# Designing a minibinder for a Centruroides diphosphoinositol polyphosphate phosphohydrolase 1-like protein

The site posed a mixed chemical problem: aromatic and aliphatic side chains on its strands lay among charged loops, so a helical binder had to accommodate both greasy and polar surfaces. The target was diphosphoinositol polyphosphate phosphohydrolase 1-like from Centruroides, possibly just one domain of it. All structures and binding changes here came from computation, not measurement.

Target sequence: MVDYSRTFFDDGFRRRAACVCVRNEEEKEVLLVSSRKNENWWIIPGGGINLNEEPAVAATREVKEEAGVIGKLDRFLGIFENTKSCYRTFVYVLIVTEELSEWEDLKRIGRKRKWFHIKEAMEIIYKSHEKDYLKQLINSQNKL

Starting binder, 73 residues: NEKRRAAEKEIEEFYESELRKYAKKHLDMIANPDASPRERKRALRGFLNTLELFPKALKQVKKREEEEKKEEQ

Predicted starting complex, target first:
Amino acid sequence: MVDYSRTFFDDGFRRRAACVCVRNEEEKEVLLVSSRKNENWWIIPGGGINLNEEPAVAATREVKEEAGVIGKLDRFLGIFENTKSCYRTFVYVLIVTEELSEWEDLKRIGRKRKWFHIKEAMEIIYKSHEKDYLKQLINSQNKL
Amino acid sequence: NEKRRAAEKEIEEFYESELRKYAKKHLDMIANPDASPRERKRALRGFLNTLELFPKALKQVKKREEEEKKEEQ
């Protein structure tokens, strides 16, 4: 049975996982979801890691629940700290292969999802620390 | 303090484990004689991304070692 309790590092920082969801292998578009607090705010889908849940599993679960997408977990981008809010997020790249027509957060709170070109996403992402996830994505995609 | 150091150790161990896993995955594809040019190129990009993350993990190990030396006085 999955325990949905929040998990924490020893220093009290909460464990979160998230995916930068890209439309395809070109990685030119990313999927954002509306914030529960304000539907005009766009954020990276992600949430808490459950007890006994691996970060990669949590990241995949969260994007399915929040954004209604399924895909291939392509690579690890890093662990990003939000010192002010006291959490750290394990961030992965997920290449979307399926967009569900109904998903948990659509049904529960009417959460929206939308594809943005990376340049637009960099400007519109509401949580400034999540822009670091996009910067790392960009850095990782042009190595060749 | 001891709790922050434990958190940093957990982070460093996770980076090392994940980087080793993905590095092996990518190197196996790069070395695969049957891999397509596209698969090889993508694996090379993945491997380079993995290398970009190594300095971050190494930086945390070095910081911990310096703190441990100070505590041994």

Every mutation was made in the binder, on the running best.

## Step 1

This step combined p.Tyr15Leu, p.Lys25Arg and p.Arg42Ser. Tyr15 had rested on the target's Phe76, Gly78 and Ile79, Lys25 had grazed its Leu73 and Asp74, and Arg42 had formed salt bridges with its Glu27 and Asp74. Predicted binding was weaker. Leu15 retained only Phe76, Arg25 had no lasting partner, and Ser42 lost the bridges. No single loss could be blamed.

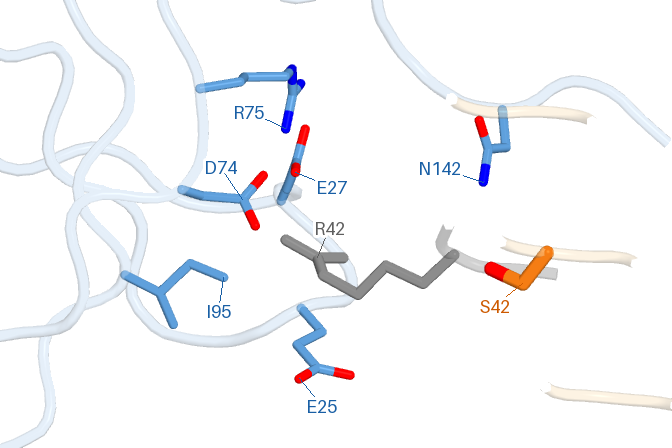
The p.Arg42Ser site near target Glu27, Asp74 and Asn142, with the old side chain gray, the new one orange and target residues blue. Throughout, dashed lines are the polar contacts of just the one model drawn; the discussion ignores those that don't recur across predictions.

## Step 2

Mutations p.Arg42Glu, p.Arg45Gln and p.Glu52Asp altered helix 2, where both arginines had paired with target Glu27 and Glu52 with target Lys143. Predicted binding hardly moved. Those bridges disappeared, but binder Lys25 paired with target Asp74, perhaps compensating.

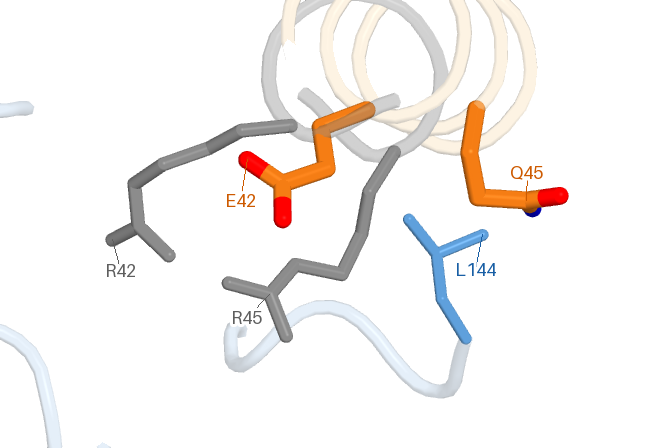
Mutations p.Arg45Gln and p.Arg42Glu near target Leu144, with the old binder overlaid on the new pose.

## Step 3

Next, p.Arg45Asn shortened an arginine that had bridged to target Glu27 while lying near the like-charged Arg75. The variant was about as likely to bind, by the model. Asn45 hydrogen-bonded to the backbone of target Lys143 and Leu144, apparently an even trade.

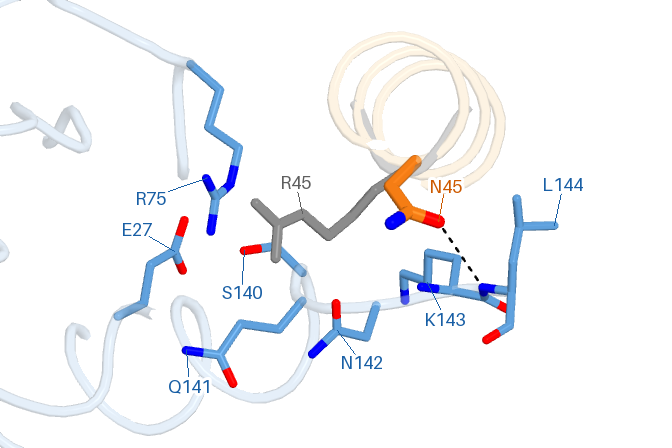
The p.Arg45Asn site with target Glu27, Arg75, Lys143 and Leu144.

## Step 4

Here p.Phe14Met, p.Leu53Val and p.Lys56Trp came together. Phe14 had contacted target Pro55, Phe76 and Phe90, and Leu53 target Leu77; Lys56 had no regular partner. The result was expected to be a weaker binder. Met14 lost Phe76, Val53 lost Leu77, and Trp56 found nothing. Thinner hydrophobic packing was one possible cause.

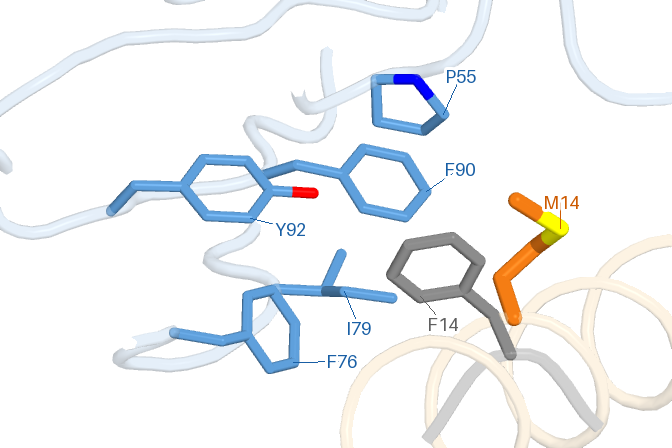
The p.Phe14Met site with target Pro55, Phe76 and Phe90.

## Step 5

Mutations p.Tyr15Ile, p.Leu44Phe and p.Glu52Lys replaced residues touching the target's Phe76–Ile79 strand, Leu144 and Lys143, respectively. Predicted binding stayed level. Ile15 kept Phe76, while Phe44 and Lys52 disengaged. The pose shifted, bringing binder Leu53 and Lys56 onto target Ser140 and Asn139, which may have offset the losses.

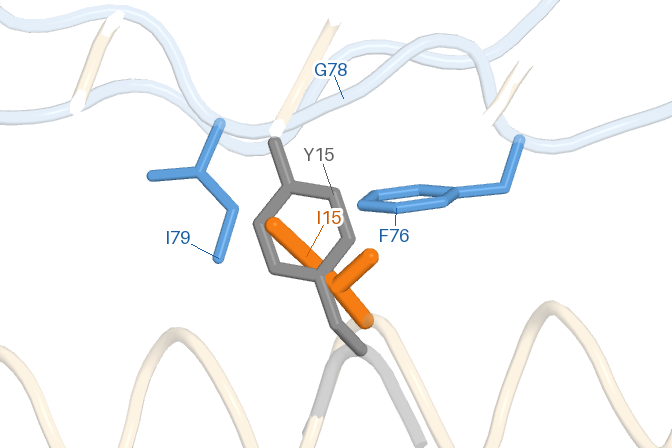
The p.Tyr15Ile site with target Phe76, Gly78 and Ile79.

## Step 6

Helix 1 received p.Ala6Lys, p.Ala7Gly and p.Ile11Ala. The alanines had lain against the target's Phe9–Asp11 loop, and Ile11 against its Phe9, Ile79 and Arg88. Predicted binding was stronger, and this became the running best. Lys6 made no stable contact, Gly7 skimmed the loop, and Ala11 kept Phe9 and Arg88. Binder Arg4 gained a salt bridge to target Asp11 and packing on Phe13. Smaller side chains may have let the helix settle closer, though no mutation was isolated.

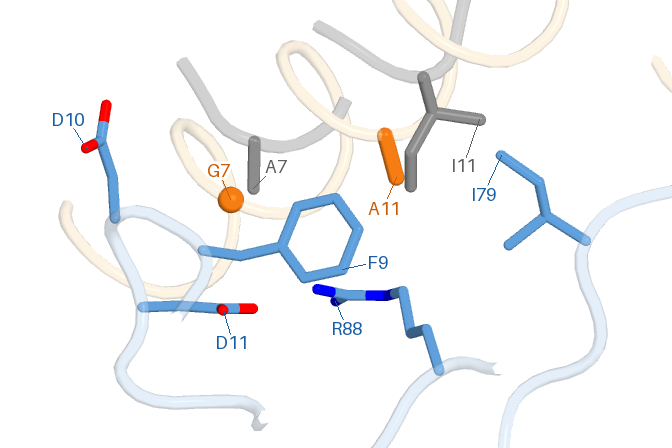
Mutations p.Ile11Ala and p.Ala7Gly with target Phe9, Asp11, Ile79 and Arg88.

## Step 7

Then p.Gly7Arg and p.Ala11Leu enlarged two residues lying by target Phe9 and Arg88. This variant was far less likely to bind, by the model. Arg7 bridged to target Asp10 and Asp11 but approached the positive Arg88, and Leu11 kept only Phe9. Binder Arg4 lost its hold on Asp11 and Phe13, suggesting that bulk disturbed the fit.

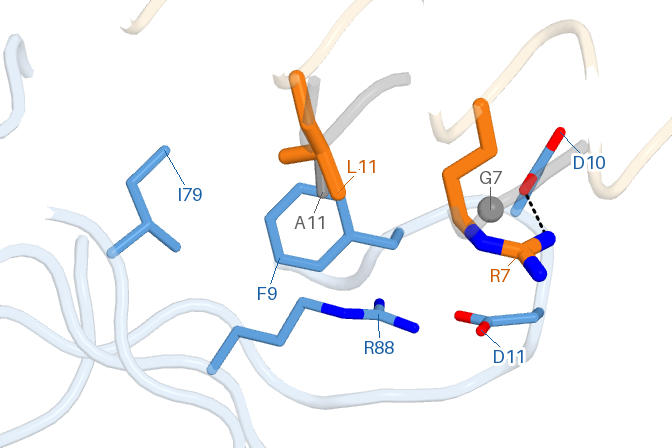
Mutations p.Gly7Arg and p.Ala11Leu with target Phe9, Asp10, Asp11 and Arg88.

## Step 8

The mutations were p.Arg38Ala, p.Leu44Val and p.Leu53Phe. Arg38 had paired with target Glu25, Leu44 had brushed target Leu144, and Leu53 had lightly met target Phe76, Leu77 and Gln136. Predicted binding was much weaker. The binder could not be placed reliably, so contacts offered no explanation.

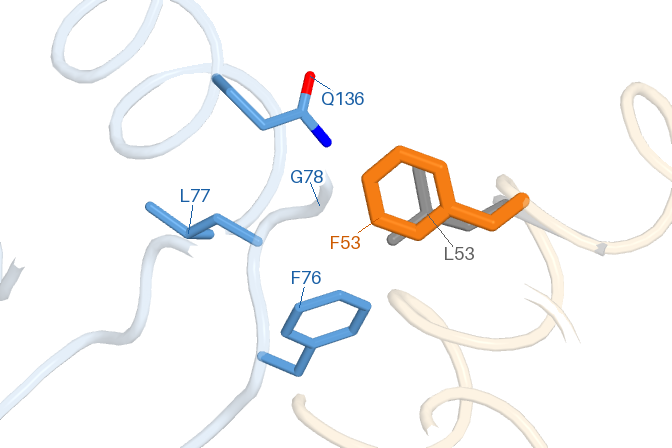
The p.Leu53Phe site with target Phe76, Leu77 and Gln136.

## Step 9

In helix 1, p.Glu10Asp changed a residue touching target Phe9 and Asp10, and p.Glu18Pro one that lay on target Phe76 and hydrogen-bonded to Tyr92. A far weaker binder was expected, and its pose was uncertain. Proline cannot donate a backbone hydrogen bond and may have disrupted the helix, although it was not tested alone.

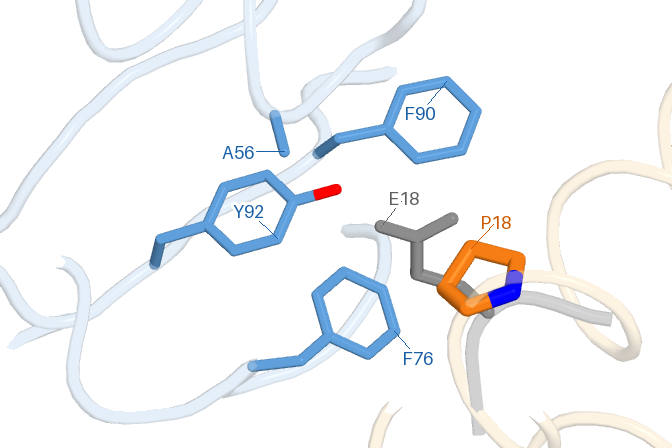
The p.Glu18Pro site with target Phe76, Phe90 and Tyr92.

## Step 10

This step paired p.Arg42Asn with p.Lys56Asn. Arg42 had bridged to target Glu27 and Asp74 and touched Glu25 and Ile95; Lys56 had been free. By the model, binding became less likely. Asn42 only hydrogen-bonded to target Glu25, and Asn56 stayed free. The lost bridges plausibly mattered, though step 2 had absorbed a similar loss.

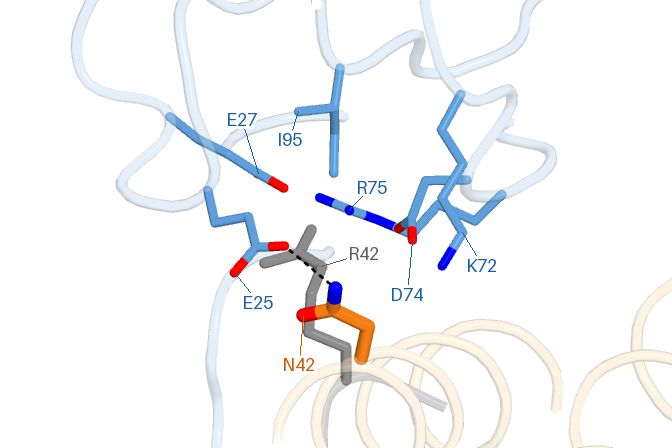
The p.Arg42Asn site with target Glu25, Glu27, Asp74 and Ile95.

## Step 11

The single mutation p.Asn49Phe replaced a helix 2 residue that had touched only target Ser140. The design was expected to be a stronger binder and became the running best. Phe49 reached target Leu77, Gln136, Ser140 and Lys143, its ring probably covering nonpolar surface that asparagine had left open.

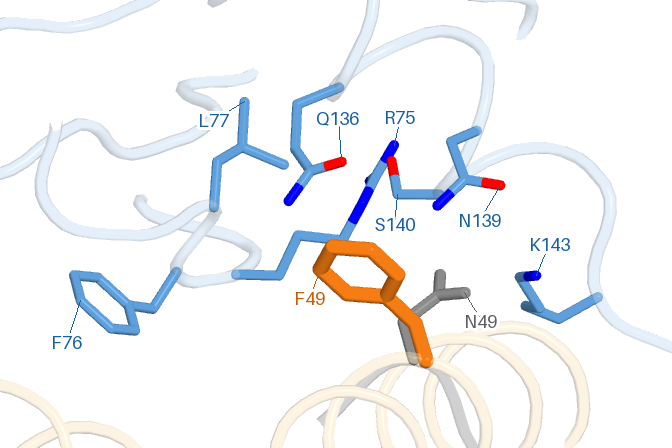
The p.Asn49Phe site with target Leu77, Gln136, Ser140 and Lys143.

## Step 12

With p.His26Tyr, a larger ring replaced one resting on target Arg75. Predicted binding weakened. Tyr26 instead hydrogen-bonded to the backbone of target Asp74, and binder Arg42 left target Ile95. The new bond seemingly did not repay the lost packing.

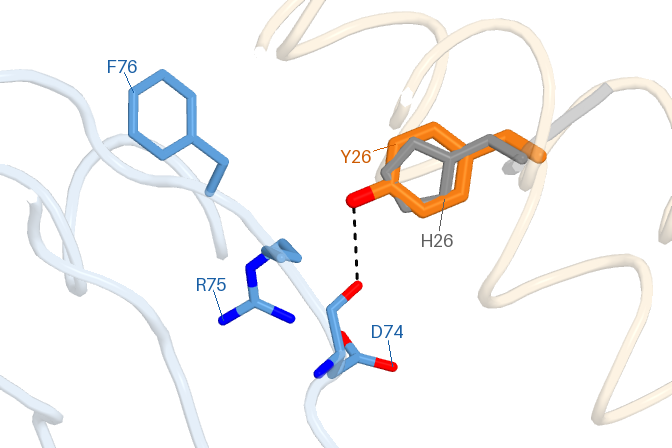
The p.His26Tyr site with target Asp74, Arg75 and Phe76.

## Step 13

Mutation p.Tyr15Asp exchanged the ring lying across target Phe76, Gly78 and Ile79 for a carboxylate. The model made binding far less likely. Asp15 merely grazed Ile79, and binder Lys3 and Arg4 lost target Asp11. A short, charged group was probably ill suited to this hydrophobic strand.

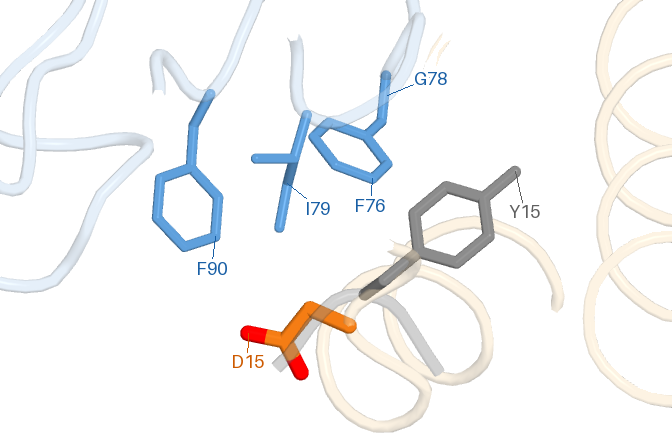
The p.Tyr15Asp site with target Phe76, Gly78 and Ile79.

## Step 14

Mutation p.Glu52Arg reversed the charge paired with target Lys143. Predicted binding was essentially unchanged. Arg52 hydrogen-bonded to the backbone of target Asn139 and leaned on Leu144, suggesting that the salt bridge was replaceable.

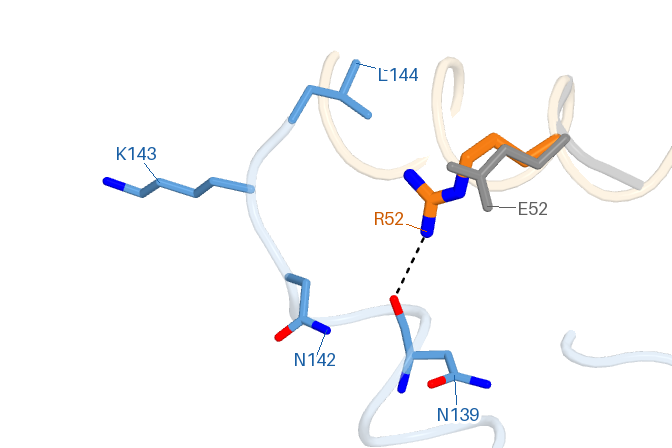
The p.Glu52Arg site with target Asn139, Lys143 and Leu144.

## Step 15

Here p.Phe14Ala accompanied p.Arg45Asn. Phe14 had touched target Phe9, Arg15 and Phe90; Arg45 had bridged to target Glu27, close to Arg75. The design was more likely to bind, by the model, and became the running best. Ala14 kept Phe90, Asn45 hydrogen-bonded to the backbone of target Ser140, Asn142 and Lys143, and binder Phe49 gained target Asn139. Since p.Arg45Asn alone had been neutral in step 3, the gain may have needed Ala14 or the intervening mutations.

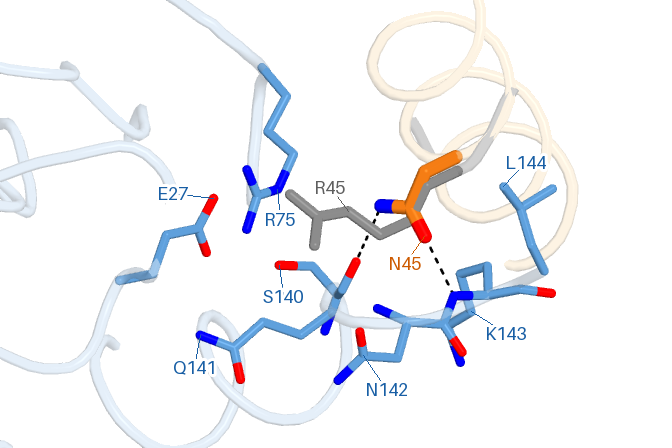
The p.Arg45Asn site with target Glu27, Ser140, Asn142 and Lys143.

## Step 16

Mutations p.Tyr15Leu and p.Phe49Asn removed rings from the target's Phe76–Ile79 strand and from its surface around Leu77 and Ser140. The variant was expected to bind about equally well. Leu15 preserved the strand contacts, while Asn49 kept Ser140 and hydrogen-bonded to the backbone of target Phe76. That bond may have offset the lost packing.

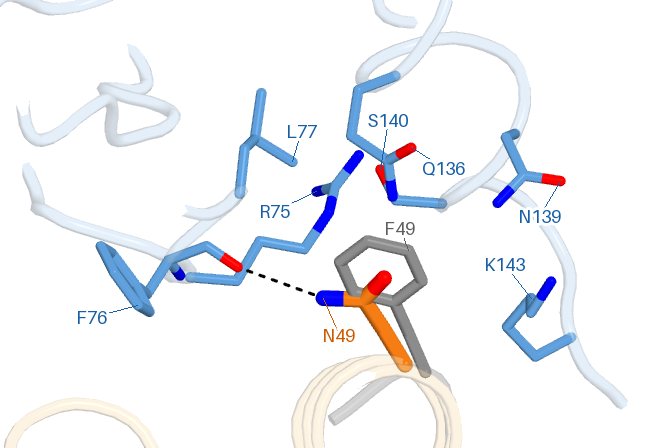
The p.Phe49Asn site with target Phe76, Leu77 and Ser140.

## Step 17

Mutation p.Gly7Met added a side chain where glycine had skimmed the target's Phe9–Asp11 loop and Arg88. Predicted binding was weaker. Met7 lay on target Asp11, while binder Arg4 lost its packing on Asp11 and Phe13. As in step 7, crowding seemed likely.

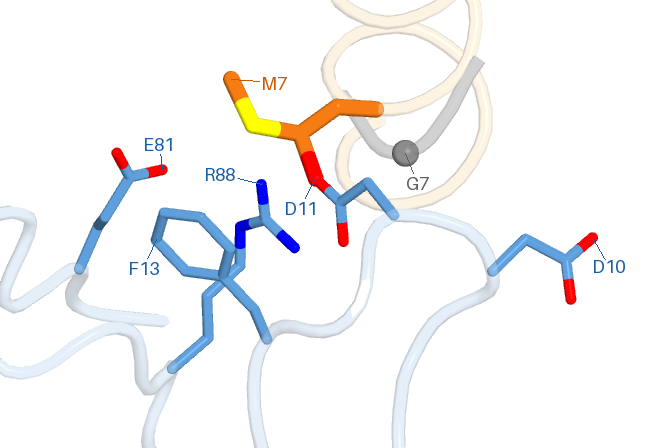
The p.Gly7Met site with target Asp10, Asp11, Phe13 and Arg88.

## The final design

The overall best came from step 15 and carried p.Ala6Lys, p.Ala7Gly, p.Ile11Ala, p.Phe14Ala, p.Arg45Asn and p.Asn49Phe. Its interface was modelled with confidence, and its predicted binding was far stronger than that of the starting design.

Final sequence: NEKRRKGEKEAEEAYESELRKYAKKHLDMIANPDASPRERKRALNGFLFTLELFPKALKQVKKREEEEKKEEQ

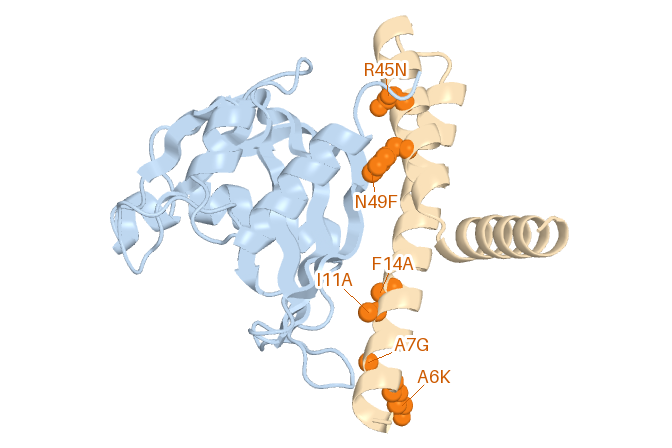
The final complex, with the target pale blue, the binder pale orange and side chains differing from the start as orange spheres.

## What the target wanted

On binder helix 1, the predictions favored small residues at positions 7 and 11, with Arg4 reaching target Asp11 and Glu81; alanine sufficed at 14. Position 15 suited a hydrophobic side chain over the target's Phe76–Ile79 strand, with tyrosine retained and leucine or isoleucine tolerated in some combinations. Binder Glu18 met target Tyr92, and His26 was preferred to tyrosine against target Arg75.

On helix 2, the best design kept Arg38 and Arg42 facing the target's acidic patch of Glu25, Glu27 and Asp74. Asn45 bonded to the backbone of the target's C-terminal tail, and Phe49 covered target Leu77 and Ser140, although its advantage depended on context. Position 52 accepted either charge.

The predictions argued against bulk at binder position 7, aspartate at 15 and, less certainly, short polar residues at 42 or proline within helix 1.